# Editing a minibinder against a Caulobacter RelE/ParE family toxin

The target was a type II toxin-antitoxin system RelE/ParE family toxin from an unclassified Caulobacter, possibly just one domain of it.

Target sequence: MSFTVSVSARAQTDVRRLDVQLSAHSPRAAARLGLLLENALDSLVEAPMRGRLVGRTAREINIPFGRSGYIIRYRVSGRRVIVTRIWHGLEDREP

Starting minibinder: SKKKEYIEMLQALLKKVKKELENASESEEEIFRSFIRAIRRQIRVVREDDDLEMNVEFFLFFQKRYEELLKEAEEDDDDDE

The predicted pose of the binder on its target:
Amino acid sequence: MSFTVSVSARAQTDVRRLDVQLSAHSPRAAARLGLLLENALDSLVEAPMRGRLVGRTAREINIPFGRSGYIIRYRVSGRRVIVTRIWHGLEDREP
Amino acid sequence: SKKKEYIEMLQALLKKVKKELENASESEEEIFRSFIRAIRRQIRVVREDDDLEMNVEFFLFFQKRYEELLKEAEEDDDDDE
Repeated sequence: MSFTVSVSARAQTDVRRLDVQLSAHSPRAAARLGLLLENALDSLVEAPMRGRLVGRTAREINIPFGRSGYIIRYRVSGRRVIVTRIWHGLEDREP
Repeated sequence: SKKKEYIEMLQALLKKVKKELENASESEEEIFRSFIRAIRRQIRVVREDDDLEMNVEFFLFFQKRYEELLKEAEEDDDDDE
């Protein structure tokens, strides 16, 4: 069963922030993150329930990349997956 | 309509990238395949989503990154001069 995966305005802002931060350090790494992000989004088309539940409806998957990776938070509604937030892994380690 | 015109543009881009995959080097192959998947996903999002302007802008961000990766892969193949 195929789902439509979209990225919310807030998550798009998250991506741009992460891209700016990473590009300042390594433009090549920023480009590779873009590829990994798209591949992760594509993985949710067929298997949206693969992410762990982190609340009533929110789910998360990890993208291994660099030291701490990245986290995609999303929710599933009907046949739609809506990515709501994207964070660098270190952002989630600090309470 | 704007949606139909944009979908037609995406379909043309998809055809172009699929043709480029036919001649892709080993270093380019996964980048082209990922780009094809991204274009197909965008077509589905546009057909089902009400915020066309936001989605177009975000896809352009991904497209730029694919183009950068392809340029790097080409340089790796040819970069002895």

Every structure and outcome here came from computation, with nothing measured in an assay.

## R to F at position 65

The starting design served as the reference. In the binder's third helix, R65 formed a salt bridge with target D19, hydrogen-bonded to S23 and rested against A31. Predicted call for F here: sharply reduced binding.

The variant had no reliable docked structure. Phenylalanine offers neither charge nor a hydrogen-bond donor, so it probably left D19 without a partner.

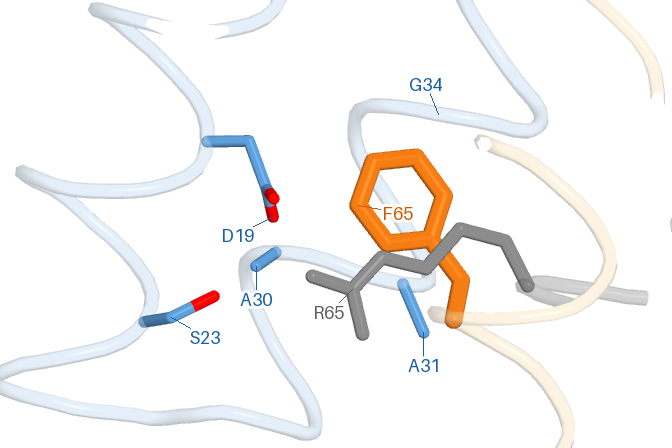
R to F at position 65 near target D19, S23 and A31, with the old side chain gray, the new one orange and target residues blue. Only one of the repeated predictions is pictured each time, with dashes for its possible hydrogen bonds; only those that persist from model to model count as bonds in the text.

## R to E at position 37, R to F at position 44

In the second helix, R37 paired with target D42 and hydrogen-bonded to N39, while R44 only grazed the target's N-terminus and V45. With E37 and F44, predicted engagement waned greatly.

No dependable pose emerged. Glutamate facing D42 would turn attraction into repulsion, though F44 may have contributed.

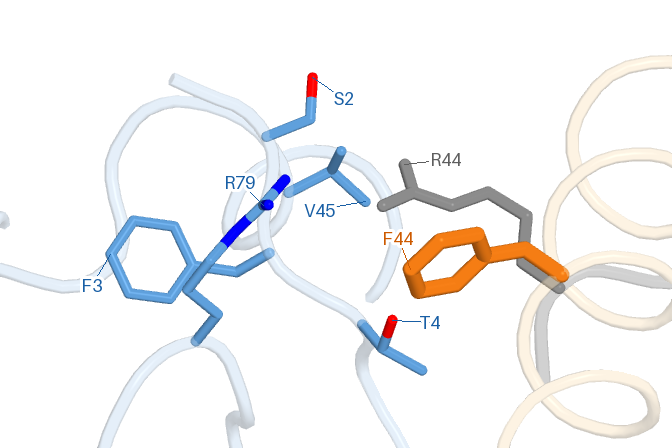
R to F at position 44, overlaid on the earlier pose near target S2, F3, T4 and V45.

## V to N at position 45

The binder's V45 brushed T4 and V5 on a target strand. In silico, asparagine here lowered affinity.

N45 lightly touched V5 and S6, and binder R41 lost its hydrogen bond to the V5 backbone. A marginal contact may thus have helped position an important neighbor.

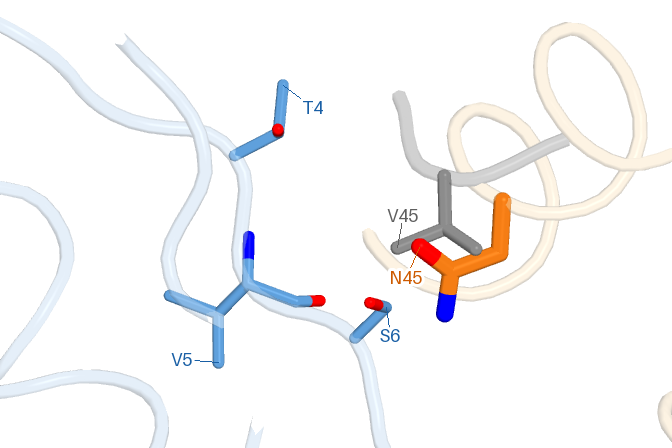
V to N at position 45 beside target T4, V5 and S6.

## N to D at position 55, E to N at position 72

Binder N55 skimmed target Q12, and E72 formed a salt bridge with R28. Where D55 and N72 were introduced, modelled affinity fell steeply.

The binder could not be placed with confidence. Shortening residue 72 may have cost contact with R28, but the edits were not separated.

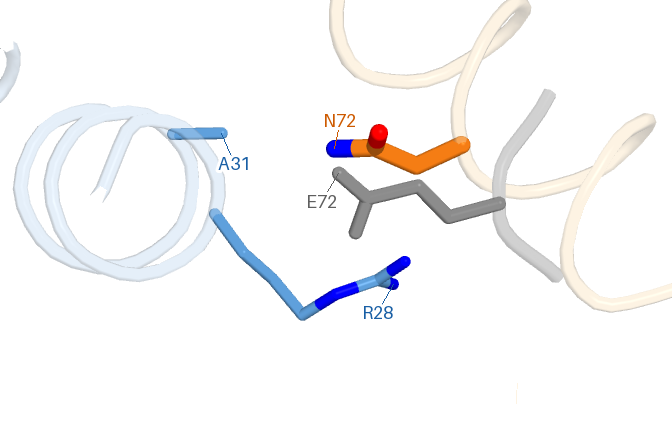
E to N at position 72 near target R28 and A31.

## A to V at position 38, M to L at position 54

Binder A38 sat against target E38, and M54 lay on A9 and Q12. Predicted call for V38 with L54: much weaker binding.

The complex was too uncertain to read. Both edits introduced branching, which might fit poorly where a small or flexible side chain had been.

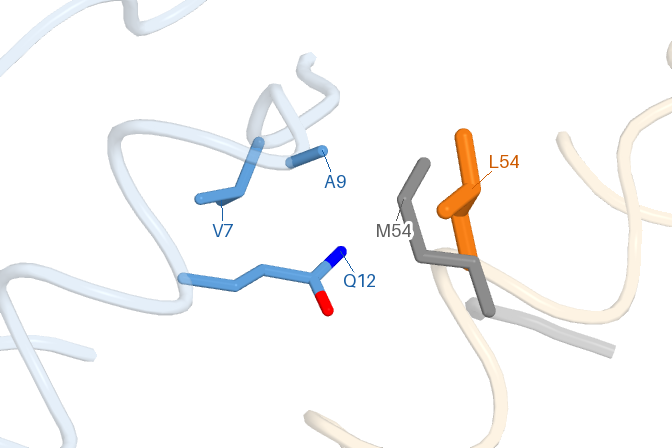
M to L at position 54, overlaid on the earlier pose near target V7, A9 and Q12.

## R to D at position 44, F to Y at position 58

Binder R44 was peripheral, whereas F58 covered target V7, Q12 and V15. Computed engagement by the D44 and Y58 variant declined.

D44 made no lasting contact, and Y58 kept V7 and Q12 but lost V15. The hydroxyl may have displaced the ring from this largely nonpolar patch, although D44 could share responsibility.

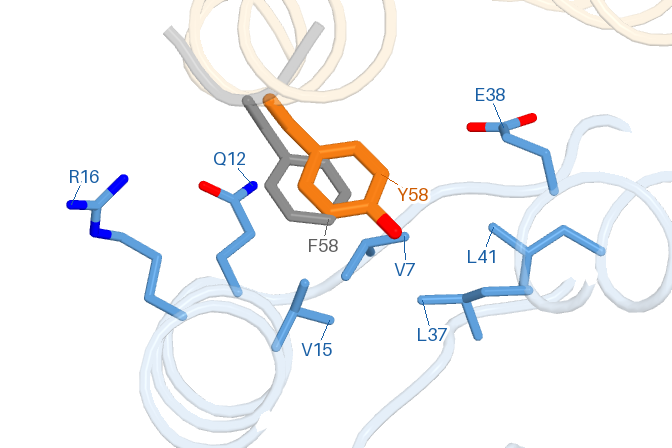
F to Y at position 58 near target V7, Q12 and V15.

## V to S at position 45, D to L at position 49

Binder V45 lay lightly on the target strand, and D49, in the following loop, paired with target R80. In silico, S45 with L49 lowered affinity substantially.

No convincing pose remained. Leucine cannot replace that salt bridge, and a polar residue at 45 had already fared poorly, so either could matter.

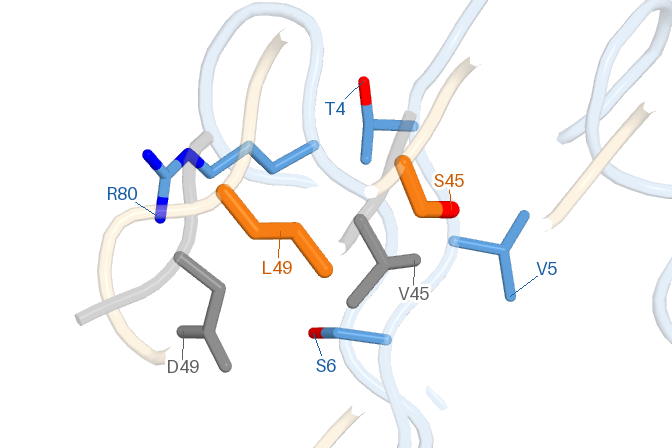
V to S at position 45 and D to L at position 49 near target T4, V5 and R80.

## R to K at position 41, D to S at position 49

Binder R41 linked the target's V5 backbone, E38 and L41, while D49 held R80. With K41 and S49 in place, predicted affinity plunged.

Docking was again unresolved. Lysine lacks arginine's broad, forked head for bridging partners, and serine lacks aspartate's charge; either loss could explain it.

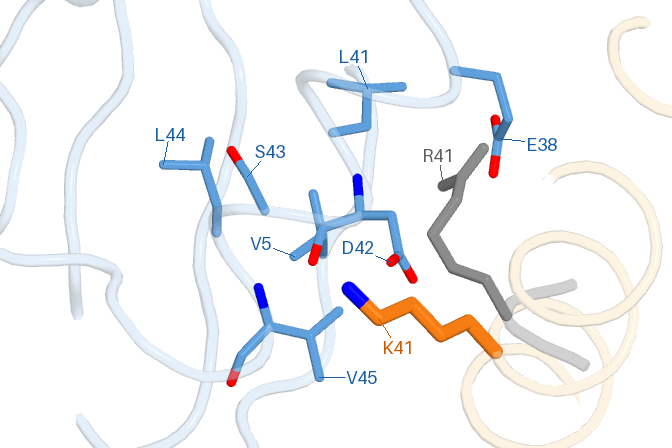
R to K at position 41, overlaid on the earlier pose near target V5, E38 and L41.

## L to H at position 69

Binder L69 nestled against target A31 and L35. Predicted call for histidine: greatly reduced binding.

There was no trustworthy structure to inspect, but a polar ring probably suited this greasy helix surface poorly.

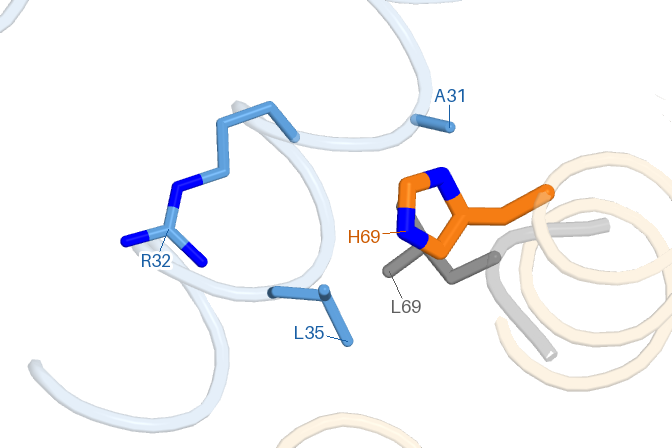
L to H at position 69 near target A31, R32 and L35.

## F to Y at position 62

The binder's F62 lay across target G34, L37 and E38. With tyrosine, modelled engagement dropped markedly.

The variant found no credible pose. Glycine lets a ring approach a helix closely, perhaps leaving no room or partner for an added hydroxyl.

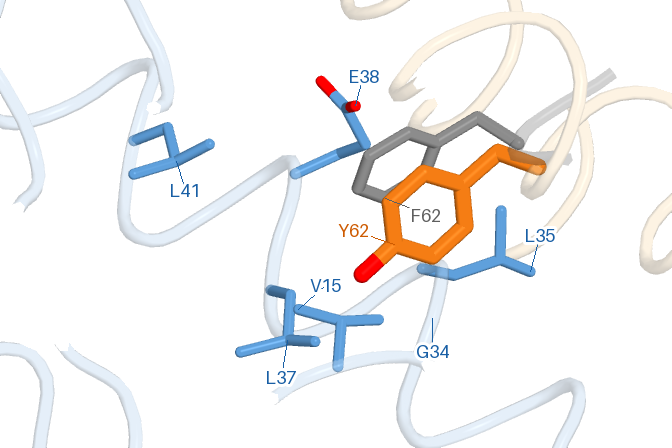
F to Y at position 62 near target G34, L37 and E38.

## E to R at position 48, R to K at position 65

Binder E48 hydrogen-bonded to target T4 and, through a backbone hydrogen bond, engaged R80. R65 touched D19, S23 and A31. In silico, R48 with K65 raised affinity, and this variant became the reference.

R48 retained T4 and K65 retained D19 and A31, while the R80 and S23 hydrogen bonds disappeared. Binder I31 now reached target L35, and R41 reached target V45. The binder may have settled more snugly, but neither edit could be credited alone.

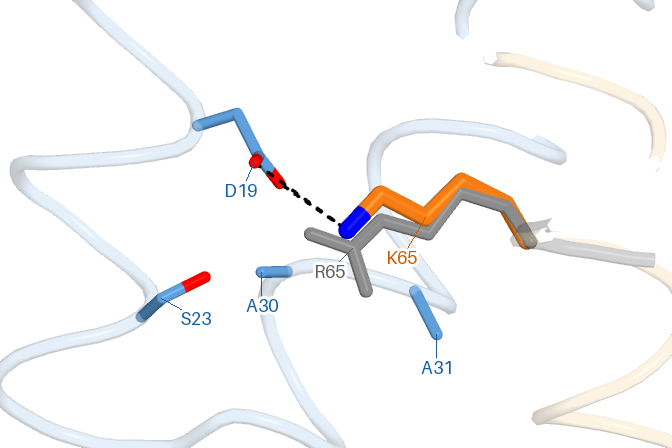
R to K at position 65 near target D19, S23 and A31.

## L to I at position 69

In the new reference, L69 touched target A31, R32 and L35. Where isoleucine replaced it, computed affinity fell sharply.

I69 kept only A31. Binder E30 lost its salt bridge to R32, and I31 and S34 left L35, although F61 gained R16. Branching nearer the backbone probably spoiled the fit, so hydrophobicity alone seemed insufficient.

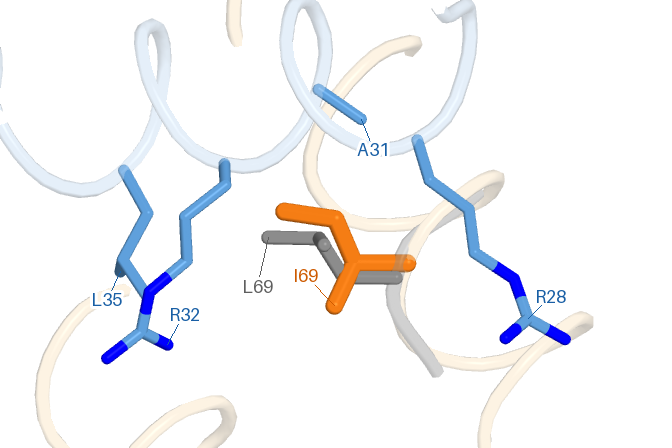
L to I at position 69 near target A31, R32 and L35.

## K to R at position 65, E to L at position 72

Binder K65 paired with target D19, and E72 with R28. Predicted call for R65 with L72: reduced binding.

R65 kept lysine's contacts, L72 leaned on R28 without a salt bridge, and R41 lost target V45. Either the returning arginine or the leucine could have been responsible.

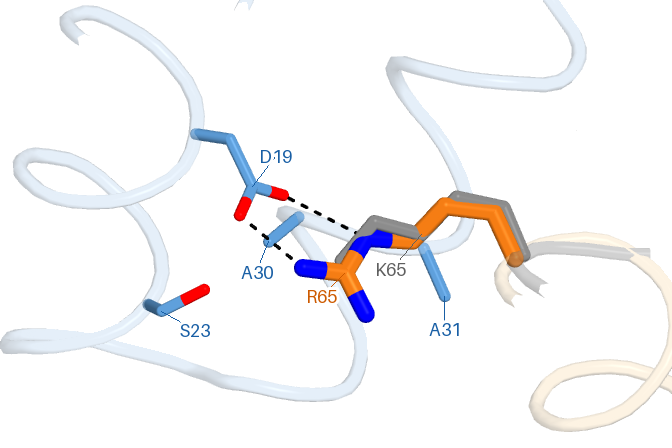
K to R at position 65 near target D19, S23 and A31.

## E to M at position 72

Binder E72 both lay along target R28 and paired with its charge. With methionine alone, predicted engagement intensified, and the edit was carried into the reference.

M72 kept the packing without the salt bridge. A flexible, nonpolar chain may suit arginine's hydrocarbon stem, especially with binder D76 still pairing with its charge.

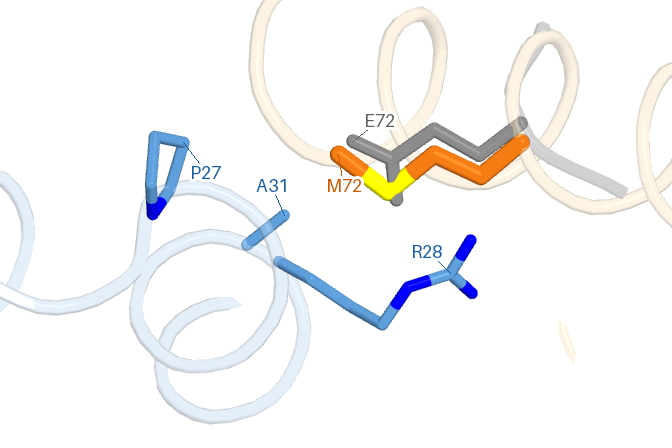
E to M at position 72 near target P27, R28 and A31.

## R to Y at position 48, L to F at position 69

Binder R48 hydrogen-bonded to target T4, and L69 covered A31, R32 and L35. In silico, Y48 with F69 lowered affinity drastically.

Y48 touched T4 without the hydrogen bond. F69 kept leucine's partners and M72 gained P27, but K65 lost A31 and Y66 lost L35. The larger ring may have shifted the helix, though Y48's share remained unknown.

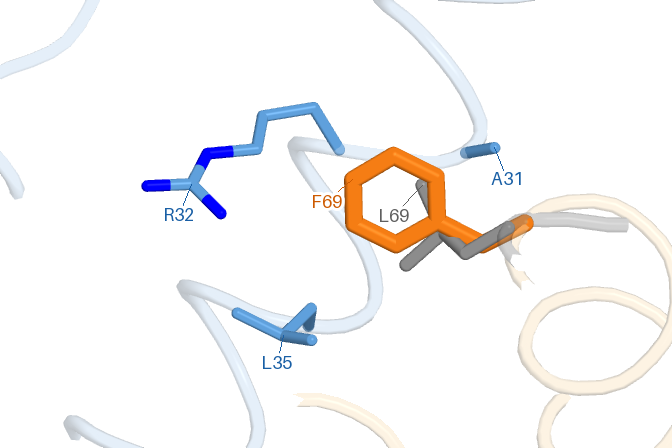
L to F at position 69 near target A31, R32 and L35.

## A to T at position 38, L to H at position 69

Binder A38 rested on target E38, and L69 on the patch around L35. Where T38 and H69 were combined, modelled affinity dropped steeply.

T38 gained a hydrogen bond to E38, H69 kept leucine's partners, and M72 reached P27. However, E30 lost R32, I31 lost L35 and K65 lost A31. Given its earlier showing, histidine was the likelier cause.

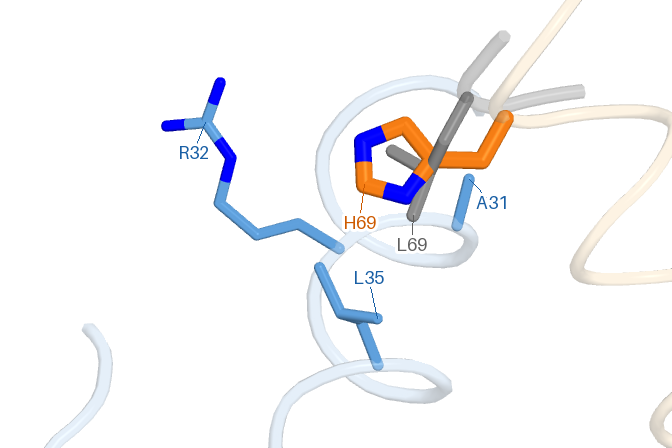
L to H at position 69 near target A31, R32 and L35.

## S to A at position 34

Binder S34 touched target L35 and hydrogen-bonded to N39. Predicted call for alanine: far weaker binding.

A34 merely grazed the target. Binder A38 gained a backbone hydrogen bond with E38, but I31 and Y66 lost L35, and F62 lost E38. The little hydroxyl apparently helped keep both helices in register.

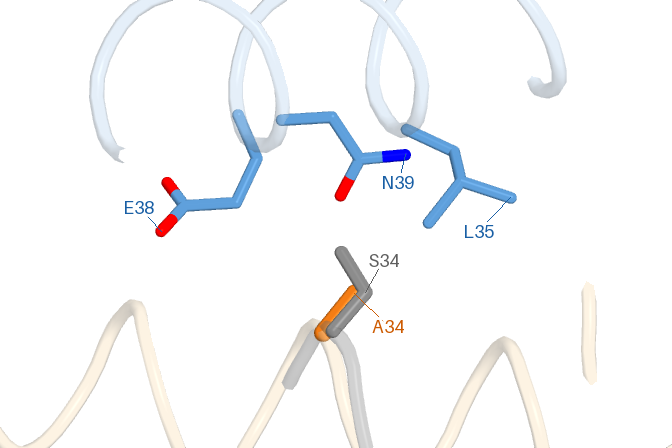
S to A at position 34 near target L35, E38 and N39.

## K to E at position 18, M to E at position 54

K18, in the binder's first helix, had no consistent target contact, while M54 lay on A9 and Q12. Computed engagement by the double glutamate variant waned.

E18 stayed clear, E54 kept methionine's partners, and binder V45 settled onto T4. These contacts did not explain the decline, though a charge beside A9 might be costly.

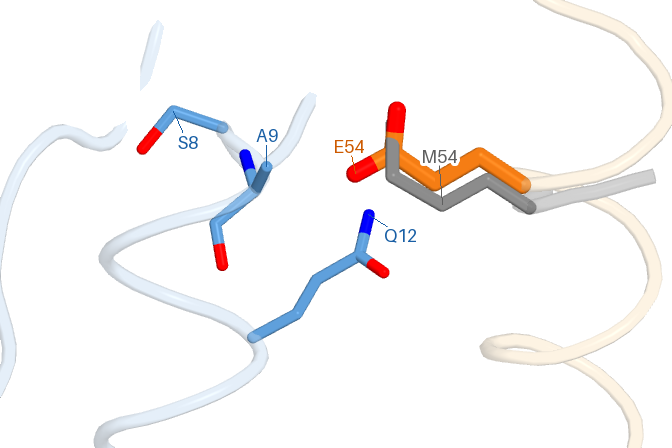
M to E at position 54 near target S8, A9 and Q12.

## L to H at position 69

L69 still covered target A31, R32 and L35. In silico, histidine alone on this reference lowered affinity greatly.

H69 lost R32 and K65 lost A31, while M72 gained P27. This suggested that histidine could account for the earlier drop without T38, probably through poor shape and polarity.

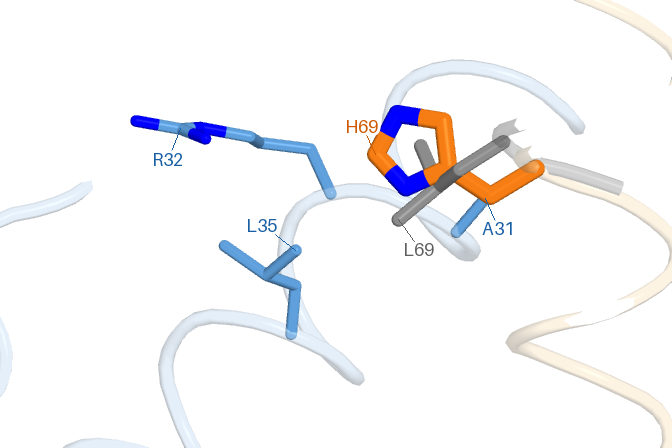
L to H at position 69 near target A31, R32 and L35.

## What this target wants

The best design carried E to R at position 48, R to K at position 65 and E to M at position 72. Its modelled interface was confident, and its predicted binding far exceeded the start's.

Final sequence: SKKKEYIEMLQALLKKVKKELENASESEEEIFRSFIRAIRRQIRVVRRDDDLEMNVEFFLFFQKKYEELLKMAEEDDDDDE

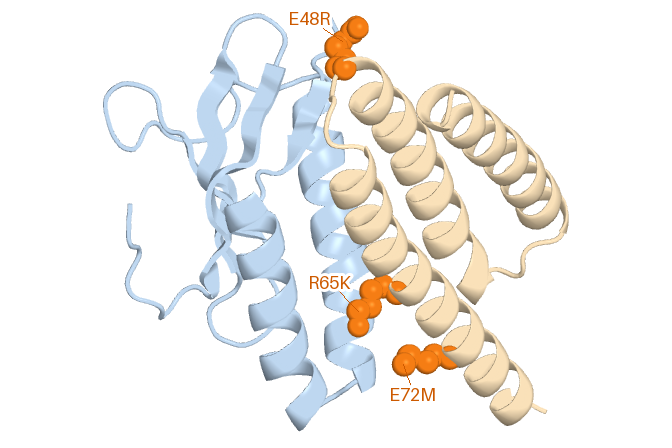
The final complex, with the target pale blue, the binder pale orange and changed side chains as orange spheres.

The predictions favored a closely fitted nonpolar face on the binder's third helix: M54 on target A9, F58 and F61 around V15, F62 over G34, and Y66 and L69 on L35. F61 and Y66 were never varied. Position 69 preferred leucine to every alternative tried. Further along, they favored a positive charge at 65 facing target D19, and methionine at 72 along R28.

On the second helix, they favored S34 for target N39, valine at 45 and, on evidence from paired edits only, R37 facing D42, small A38, R41 bridging V5 and E38, and R48 on T4, followed by D49 in the loop.

The predictions argued against adding hydroxyls to the phenylalanines, most clearly at 62, putting rings or isoleucine at 69, removing the hydroxyl at 34, and placing an aromatic ring opposite target D19.